# Designing a minibinder against a peptidase protein

Target, a peptidase protein: MKKKPLTEEQRRECLALKNIYLAKKKDLRLSQEKAGALMGGMSGAGVNHYLNGVNALNVQVASRFAKLLQVSVLDFSPRLAKEIDAMASRSTPPGDHPDQSINHAFDNDFLTNQPLELTSCEGEKAQNRIRPPSERDFVLIPVISIEPGDSGSLNDHMRIEGGQALPRKLIENLGVRPSHCVFIQSTNASMEPYIFEGDLVLIDQSERTIMDRMVYAFVGADSKVSLRRVSVQLSGQVVLRSDSQDKVRFPDENVSHADLGTLPVFGRVRWRMGGGGL

Starting binder: SEEEALRRMEEVVEELERGDEEAVQEMFEVYLELMSTGVDDYRRFMRLYRRFQEVMDKFYEEEQRRRRR

The predicted pose of the binder on its target:
Amino acid sequence: MKKKPLTEEQRRECLALKNIYLAKKKDLRLSQEKAGALMGGMSGAGVNHYLNGVNALNVQVASRFAKLLQVSVLDFSPRLAKEIDAMASRSTPPGDHPDQSINHAFDNDFLTNQPLELTSCEGEKAQNRIRPPSERDFVLIPVISIEPGDSGSLNDHMRIEGGQALPRKLIENLGVRPSHCVFIQSTNASMEPYIFEGDLVLIDQSERTIMDRMVYAFVGADSKVSLRRVSVQLSGQVVLRSDSQDKVRFPDENVSHADLGTLPVFGRVRWRMGGGGL
Amino acid sequence: SEEEALRRMEEVVEELERGDEEAVQEMFEVYLELMSTGVDDYRRFMRLYRRFQEVMDKFYEEEQRRRRR
């Protein structure tokens, strides 16, 4: 898994190449997978390893990148450019030089005889208009747990348990930013029939100002999670309600005016999922 | 290990922030590895996650512009 460490010069060469790739990939309509295919069938992961300094560049690979990106090897690796020049000098007068044949796989098949190159361009256009779902079409949102306890900050009680994918279009329609969202599992029946015990609830942590009729998560000093619906009465009294009709187990809680600014709001509940009640 | 995976996640997030959209695949691989084992270092993970999602929002917005042309 871990490769032999690259020298500082080798890492610098990979970084320079990466900058050129980034600058040109949009104009040349490249992805790492497509670049790999055009460079003799290298996988997208293989291309990634060169661009990220996992694998050292060599003359063969550098020449393929230079041709693909329409630059000179000198633009990212003076070391390899010098080596190529030295190889060319040994083959003077110009003719087929056997030493240059160590790069022959790069010259033979990739750039001149690949009908796939033309088909790939057309295939990419069709794929962009009609394509299967990709990783970019989804958002992986952390599923967290908060363990009760009094020691340390709230963050010391939090763990990442897993992740839950949602379509990005769903996130857009909800009007939330993924960077502010987490999932927590509901642990009781207080919000039935809208949220059942065991359901995952999506919490937008950027929404900390309570509003009438909205559902919020609260995490108190004991790190215990409560889900409540806010009710603002005509008097201005704020009541934290459980949606459950069982008011013995899940009574409403009046919030004094003095306590409003100190409510331990964790965020607003924006989505729920689970099989409860089905 | 978690430390190795978090280190890799940070490297990939930096690549994404520099505009390397192709690092998304590697990000999902690292992210899925972390999700399969869980993460104890909540604060570090969430910092990296937020940076990752902010970059993904930018990529998504750019893709939407391309579709409107």

All structures were computed, and every effect was inferred by comparing predicted interfaces rather than measured.

## The helix faces and the D20 loop

In round 1, the Y42->H, R50->Y and E62->N substitutions were predicted to reduce affinity greatly. Y42, on the binder's third helix, had nestled against target I144, N155, M158 and I160. Histidine is smaller and more polar, perhaps a poor match for this largely hydrophobic patch, but the variant could not be placed reliably.

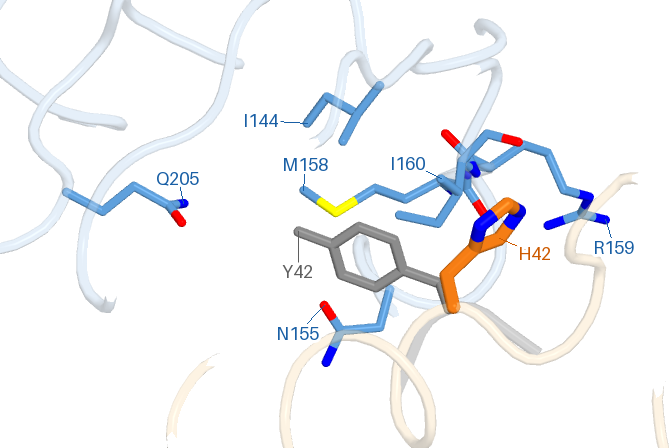
Y42->H, overlaid on the earlier pose near target I144, N155, M158 and I160, with the old side chain gray, the new orange and target residues blue. Each close-up shows one of several predicted models, with close polar atoms joined by dashes; only those that persist from model to model count as bonds in the text.

In round 2, V12->L, E22->D and Q53->A strongly boosted predicted binding and became the running best. On the second helix, E22 had rested against target Y21 and S31. The shorter aspartate formed a salt bridge with target K25 and hydrogen bonds to Y21 and the Q32 backbone, a plausible source of the gain. A53 still met target P178 and S179, while L12 made no steady contact.

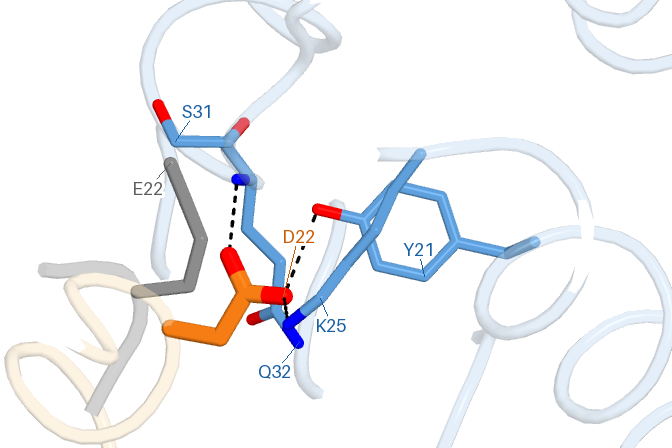
E22->D near target Y21, K25, S31 and Q32, with the old binder overlaid on the new pose.

According to the prediction, round 3's E29->Y, R50->N and M56->F made the binder much worse at holding the target. Y29 traded a hydrogen bond to target H49 for one to E135, and F56 reached target R168 as well as R136. Binder Y31 and M35 lost contacts with target L140 and I160, respectively, so the larger rings may have disturbed the fit.

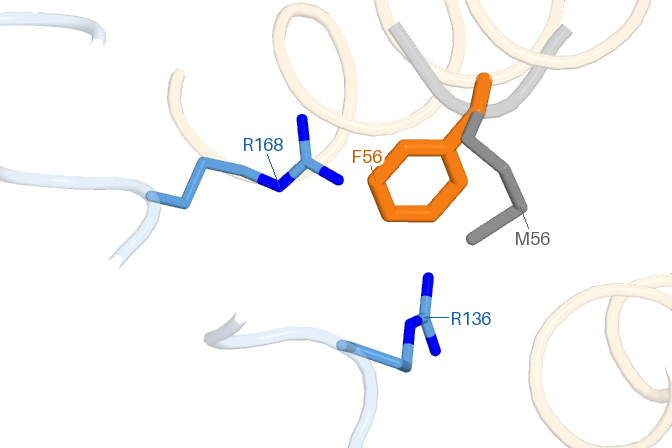
M56->F beside target R136 and R168.

In round 4, D20->P, Q25->Y and R50->E lowered the expected affinity. Proline removed the binder loop's salt bridge to target K25. Y25 added packing against target E135 but gave up glutamine's hydrogen bond to the target A45 backbone. The lost polar contacts may have outweighed the added surface.

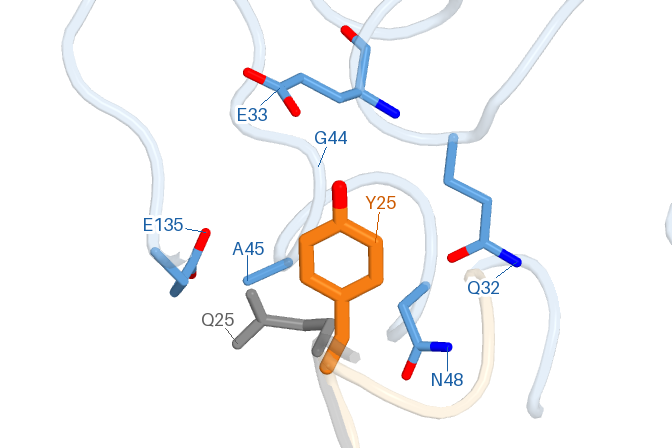
Q25->Y near target G44, A45, N48 and E135.

In round 5, D22->F, F28->L, Y31->K and Y60->H reduced modelled binding. Phenylalanine could not reproduce aspartate's polar network and, in a shifted pose, lay against target M42, V61 and R64. Binder D20 also lost its salt bridge, and a new one between K31 and target E135 evidently did not compensate.

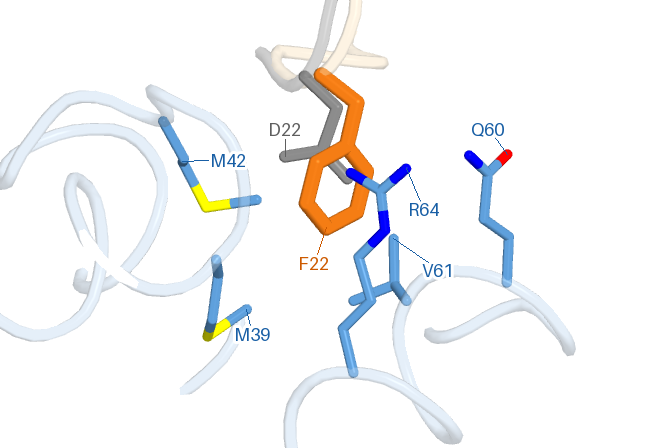
D22->F near target M42, V61 and R64, with the old binder overlaid on the new pose.

## The third helix and its neighbours

Round 6's E3->R, R43->E, Y49->N and R67->G left the binder about as good at holding the target, by prediction, and were not kept. N49 still touched target P142 but lost tyrosine's contacts with P178. E43 hydrogen-bonded to target N155 instead of S153, and G67 removed a positive charge near target R131. Gains and losses may have cancelled.

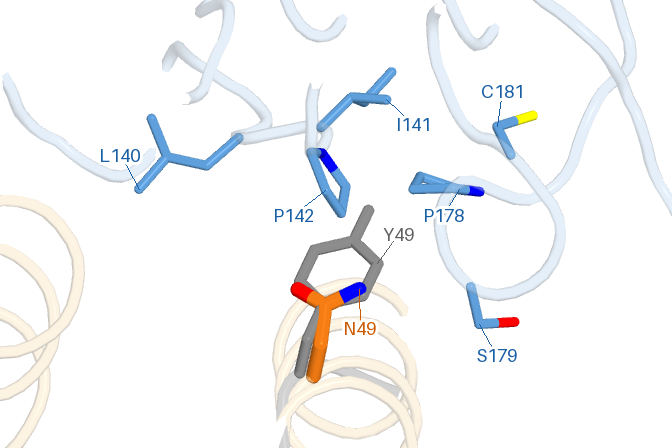
Y49->N near target L140, P142 and P178.

In round 7, the D20->Q, Q25->L and Y42->F substitutions reduced predicted affinity. The pose shifted, and neither Q20 nor D22 paired with target K25. L25 left target G44, A45 and N48 for E135. F42 kept its hydrophobic partners but, lacking the hydroxyl, no longer touched target N155.

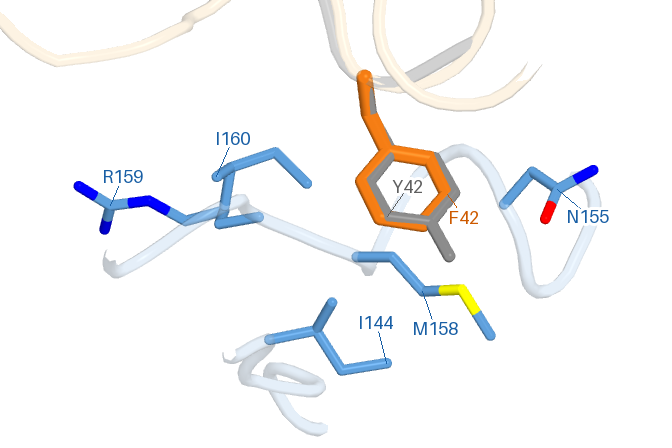
Y42->F near target I144, N155, M158 and I160, with the old binder overlaid on the new pose.

In round 8, R50->V, E54->Q and Y60->N weakened computed binding. Uncharged Q54 lost the salt bridge to target R177, and both it and V50 only grazed target S179. N60 preserved tyrosine's contacts with target R168 and E172, though with less surface to offer. No single loss could be singled out as the cause.

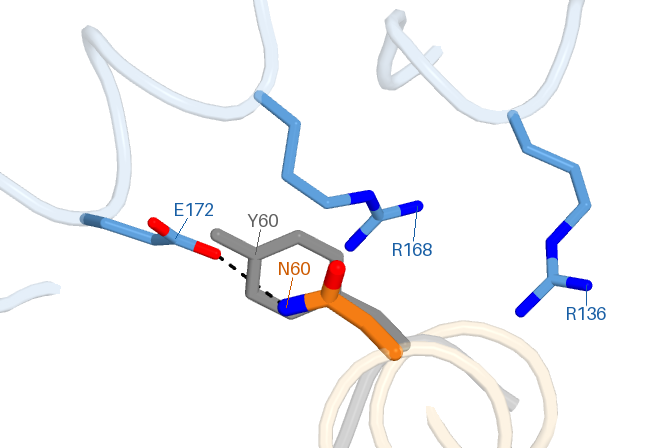
Y60->N near target R136, R168 and E172.

According to the prediction, round 9's Y31->W, V39->F, Y42->M and F59->E made the binder far worse at holding the target. No dependable pose emerged. Loop residue V39 had packed against target I160 and shared a backbone hydrogen bond with it. Enlarging it while removing the nearby Y42 ring may have spoiled that fit.

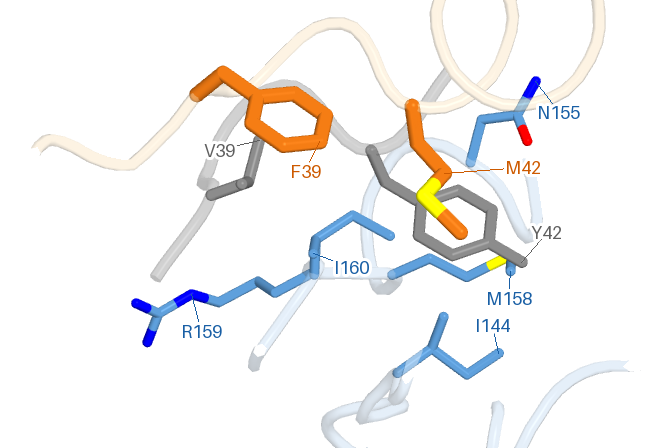
Y42->M and V39->F near target I144, M158, R159 and I160.

In round 10, Y31->F, Y42->F, M56->H and R67->M lowered the expected affinity. F31 lost the hydrogen bond to the target L140 backbone, and F42 again lost target N155, suggesting that the hydroxyls contributed. H56 moved from target R136 to R168, while binder E21 lost its salt bridge to R136.

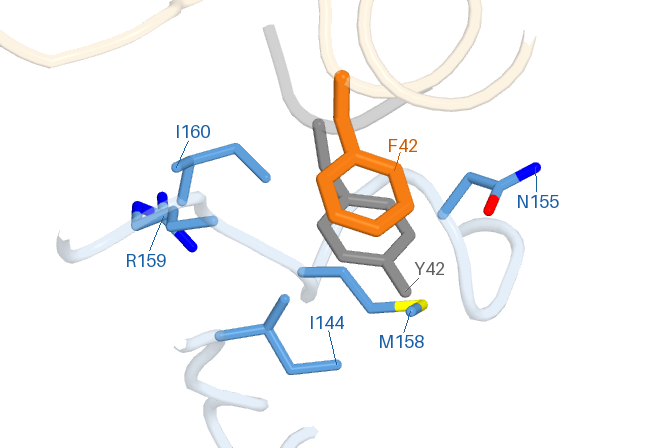
Y42->F near target I144, N155, M158 and I160.

## The strand surface around target L140

In round 11, E26->Q, F28->W, E54->V and E63->N left predicted binding essentially unaltered and were set aside. The larger W28 reached target L140 in addition to E135. That may have offset the loss of salt bridges from binder positions 54 and 57 to target R177, and of V39's backbone hydrogen bond.

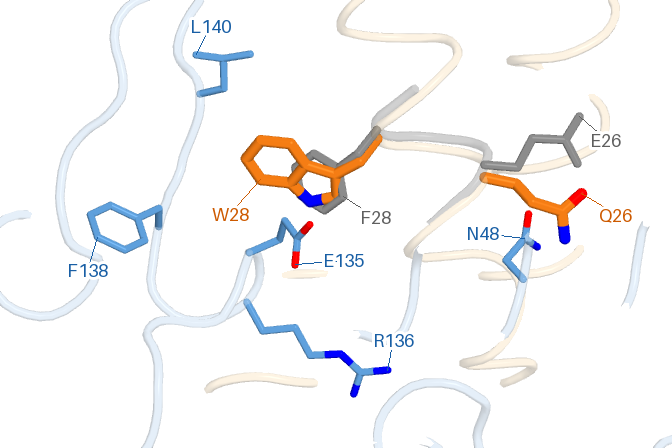
F28->W and E26->Q near target N48, E135 and L140.

Round 12's Y31->W, M35->T and E63->D made the binder better at holding the target in the model, giving a new running best. Tryptophan surrendered tyrosine's hydrogen bond but spread across target L140, I141, P142 and G163. The smaller T35 withdrew from P142 and G163, perhaps making room that methionine had denied W31 in round 9. D63 gained a salt bridge to target R136, and binder Y49 and F52 now packed against L140.

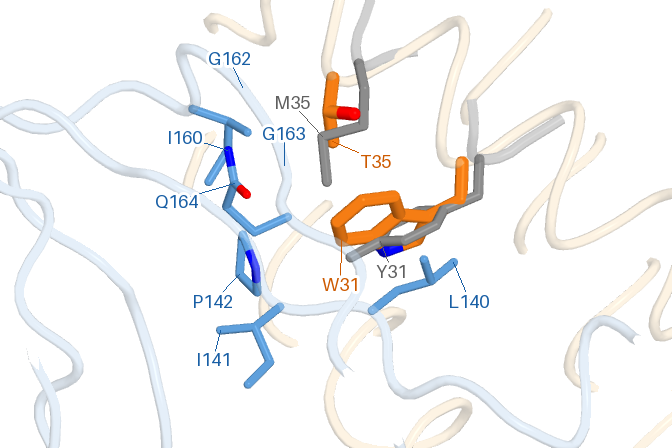
M35->T and Y31->W near target L140, I141, P142, I160, G162 and G163.

In round 13, the D20->N, F28->L and T35->E substitutions reduced computed affinity. Both N20 and D22 lost their links to target K25. L28 fell short of target L140, and E35 lost target I160, a hydrophobic partner poorly suited to a carboxylate.

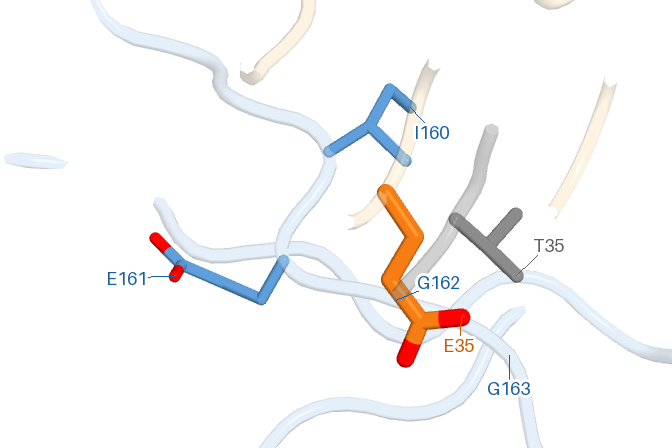
T35->E near target I160, E161, G162 and G163.

In round 14, W31->Y, Y42->W and R50->T sharply reduced predicted binding. Y31 no longer covered target P142. W42 retained target N155 and M158 but lost I144, R159 and I160, and binder V39's backbone hydrogen bond disappeared. Tryptophan was probably too bulky for this site.

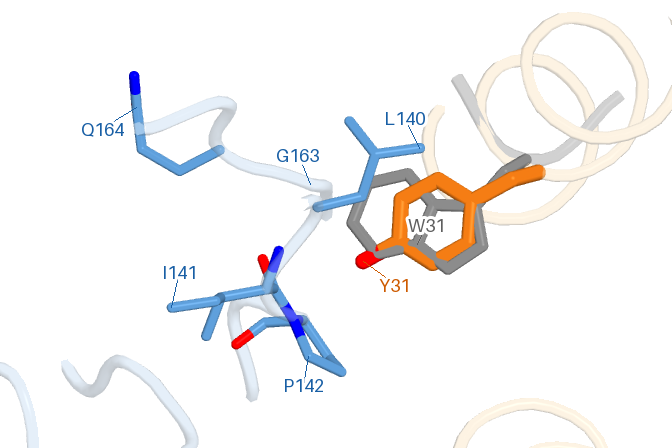
W31->Y near target L140, I141, P142 and G163.

## The charged rim

According to the prediction, round 15's E21->D, Y49->I, D57->N and R67->G made the binder much worse at holding the target. D21 kept the salt bridge to target R136, but N57 lost the one to R168. I49 touched only target P142, forfeiting hydrogen bonds to the L140 and P178 backbones. Tyrosine had made more contacts here than before round 6, which may explain why its removal now accompanied a loss.

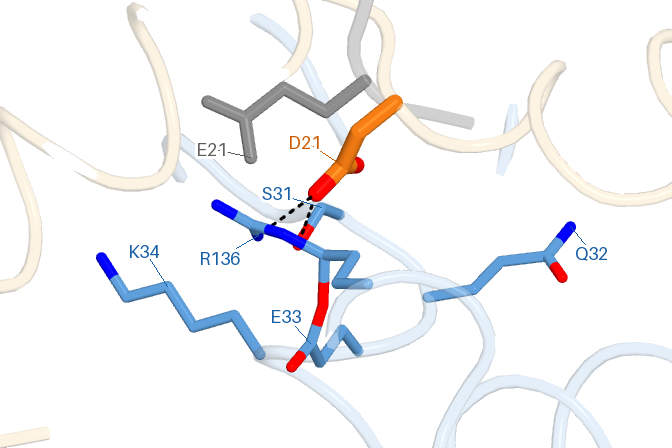
E21->D near target S31, K34 and R136.

In round 16, A5->G, E15->A, Q25->P and E54->D enhanced predicted affinity and were kept. P25 packed against target E135 rather than A45, and D54 held the salt bridge to target R177 and hydrogen bond to S179 with a shorter side chain. G5 and A15, on the first helix, made no steady target contact. These modest differences did not clearly explain the gain.

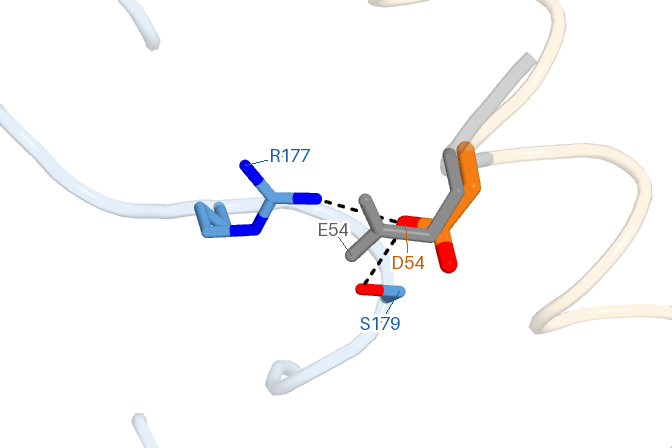
E54->D beside target R177 and S179.

## What the target asks of a binder

The best design combined the substitutions of rounds 2, 12 and 16, and was predicted to bind far better than the start.

Final binder: SEEEGLRRMEELVEALERGDEDAVPEMFEVWLELTSTGVDDYRRFMRLYRRFADVMDKFYEEDQRRRRR

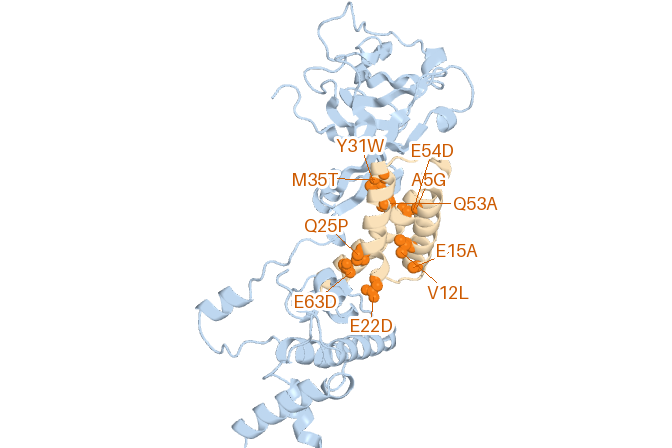
The final complex, with the target pale blue, the binder pale orange and side chains that differ from the start as orange spheres.

The predictions favored a hydrophobic centre ringed by acidic residues, although no substitution was tested alone. Over target L140 and P142, they favored binder W31 paired with a small T35 and supported by aromatic F28, Y49 and F52. Around target I160, they favored V39, F45, M46 and especially Y42, since every variant replacing that tyrosine fared worse.

At the rim, the favored design set D20 and D22 against target K25, E21 and D63 against R136, D40 against R159, D54 against R177 and D57 against R168. The predictions argued against removing the charge at binder position 20 or 22, placing an acid at 35, or shrinking F28 to leucine. Every variant replacing binder R50 also fared worse, though its limited contact with target S179 did not show why.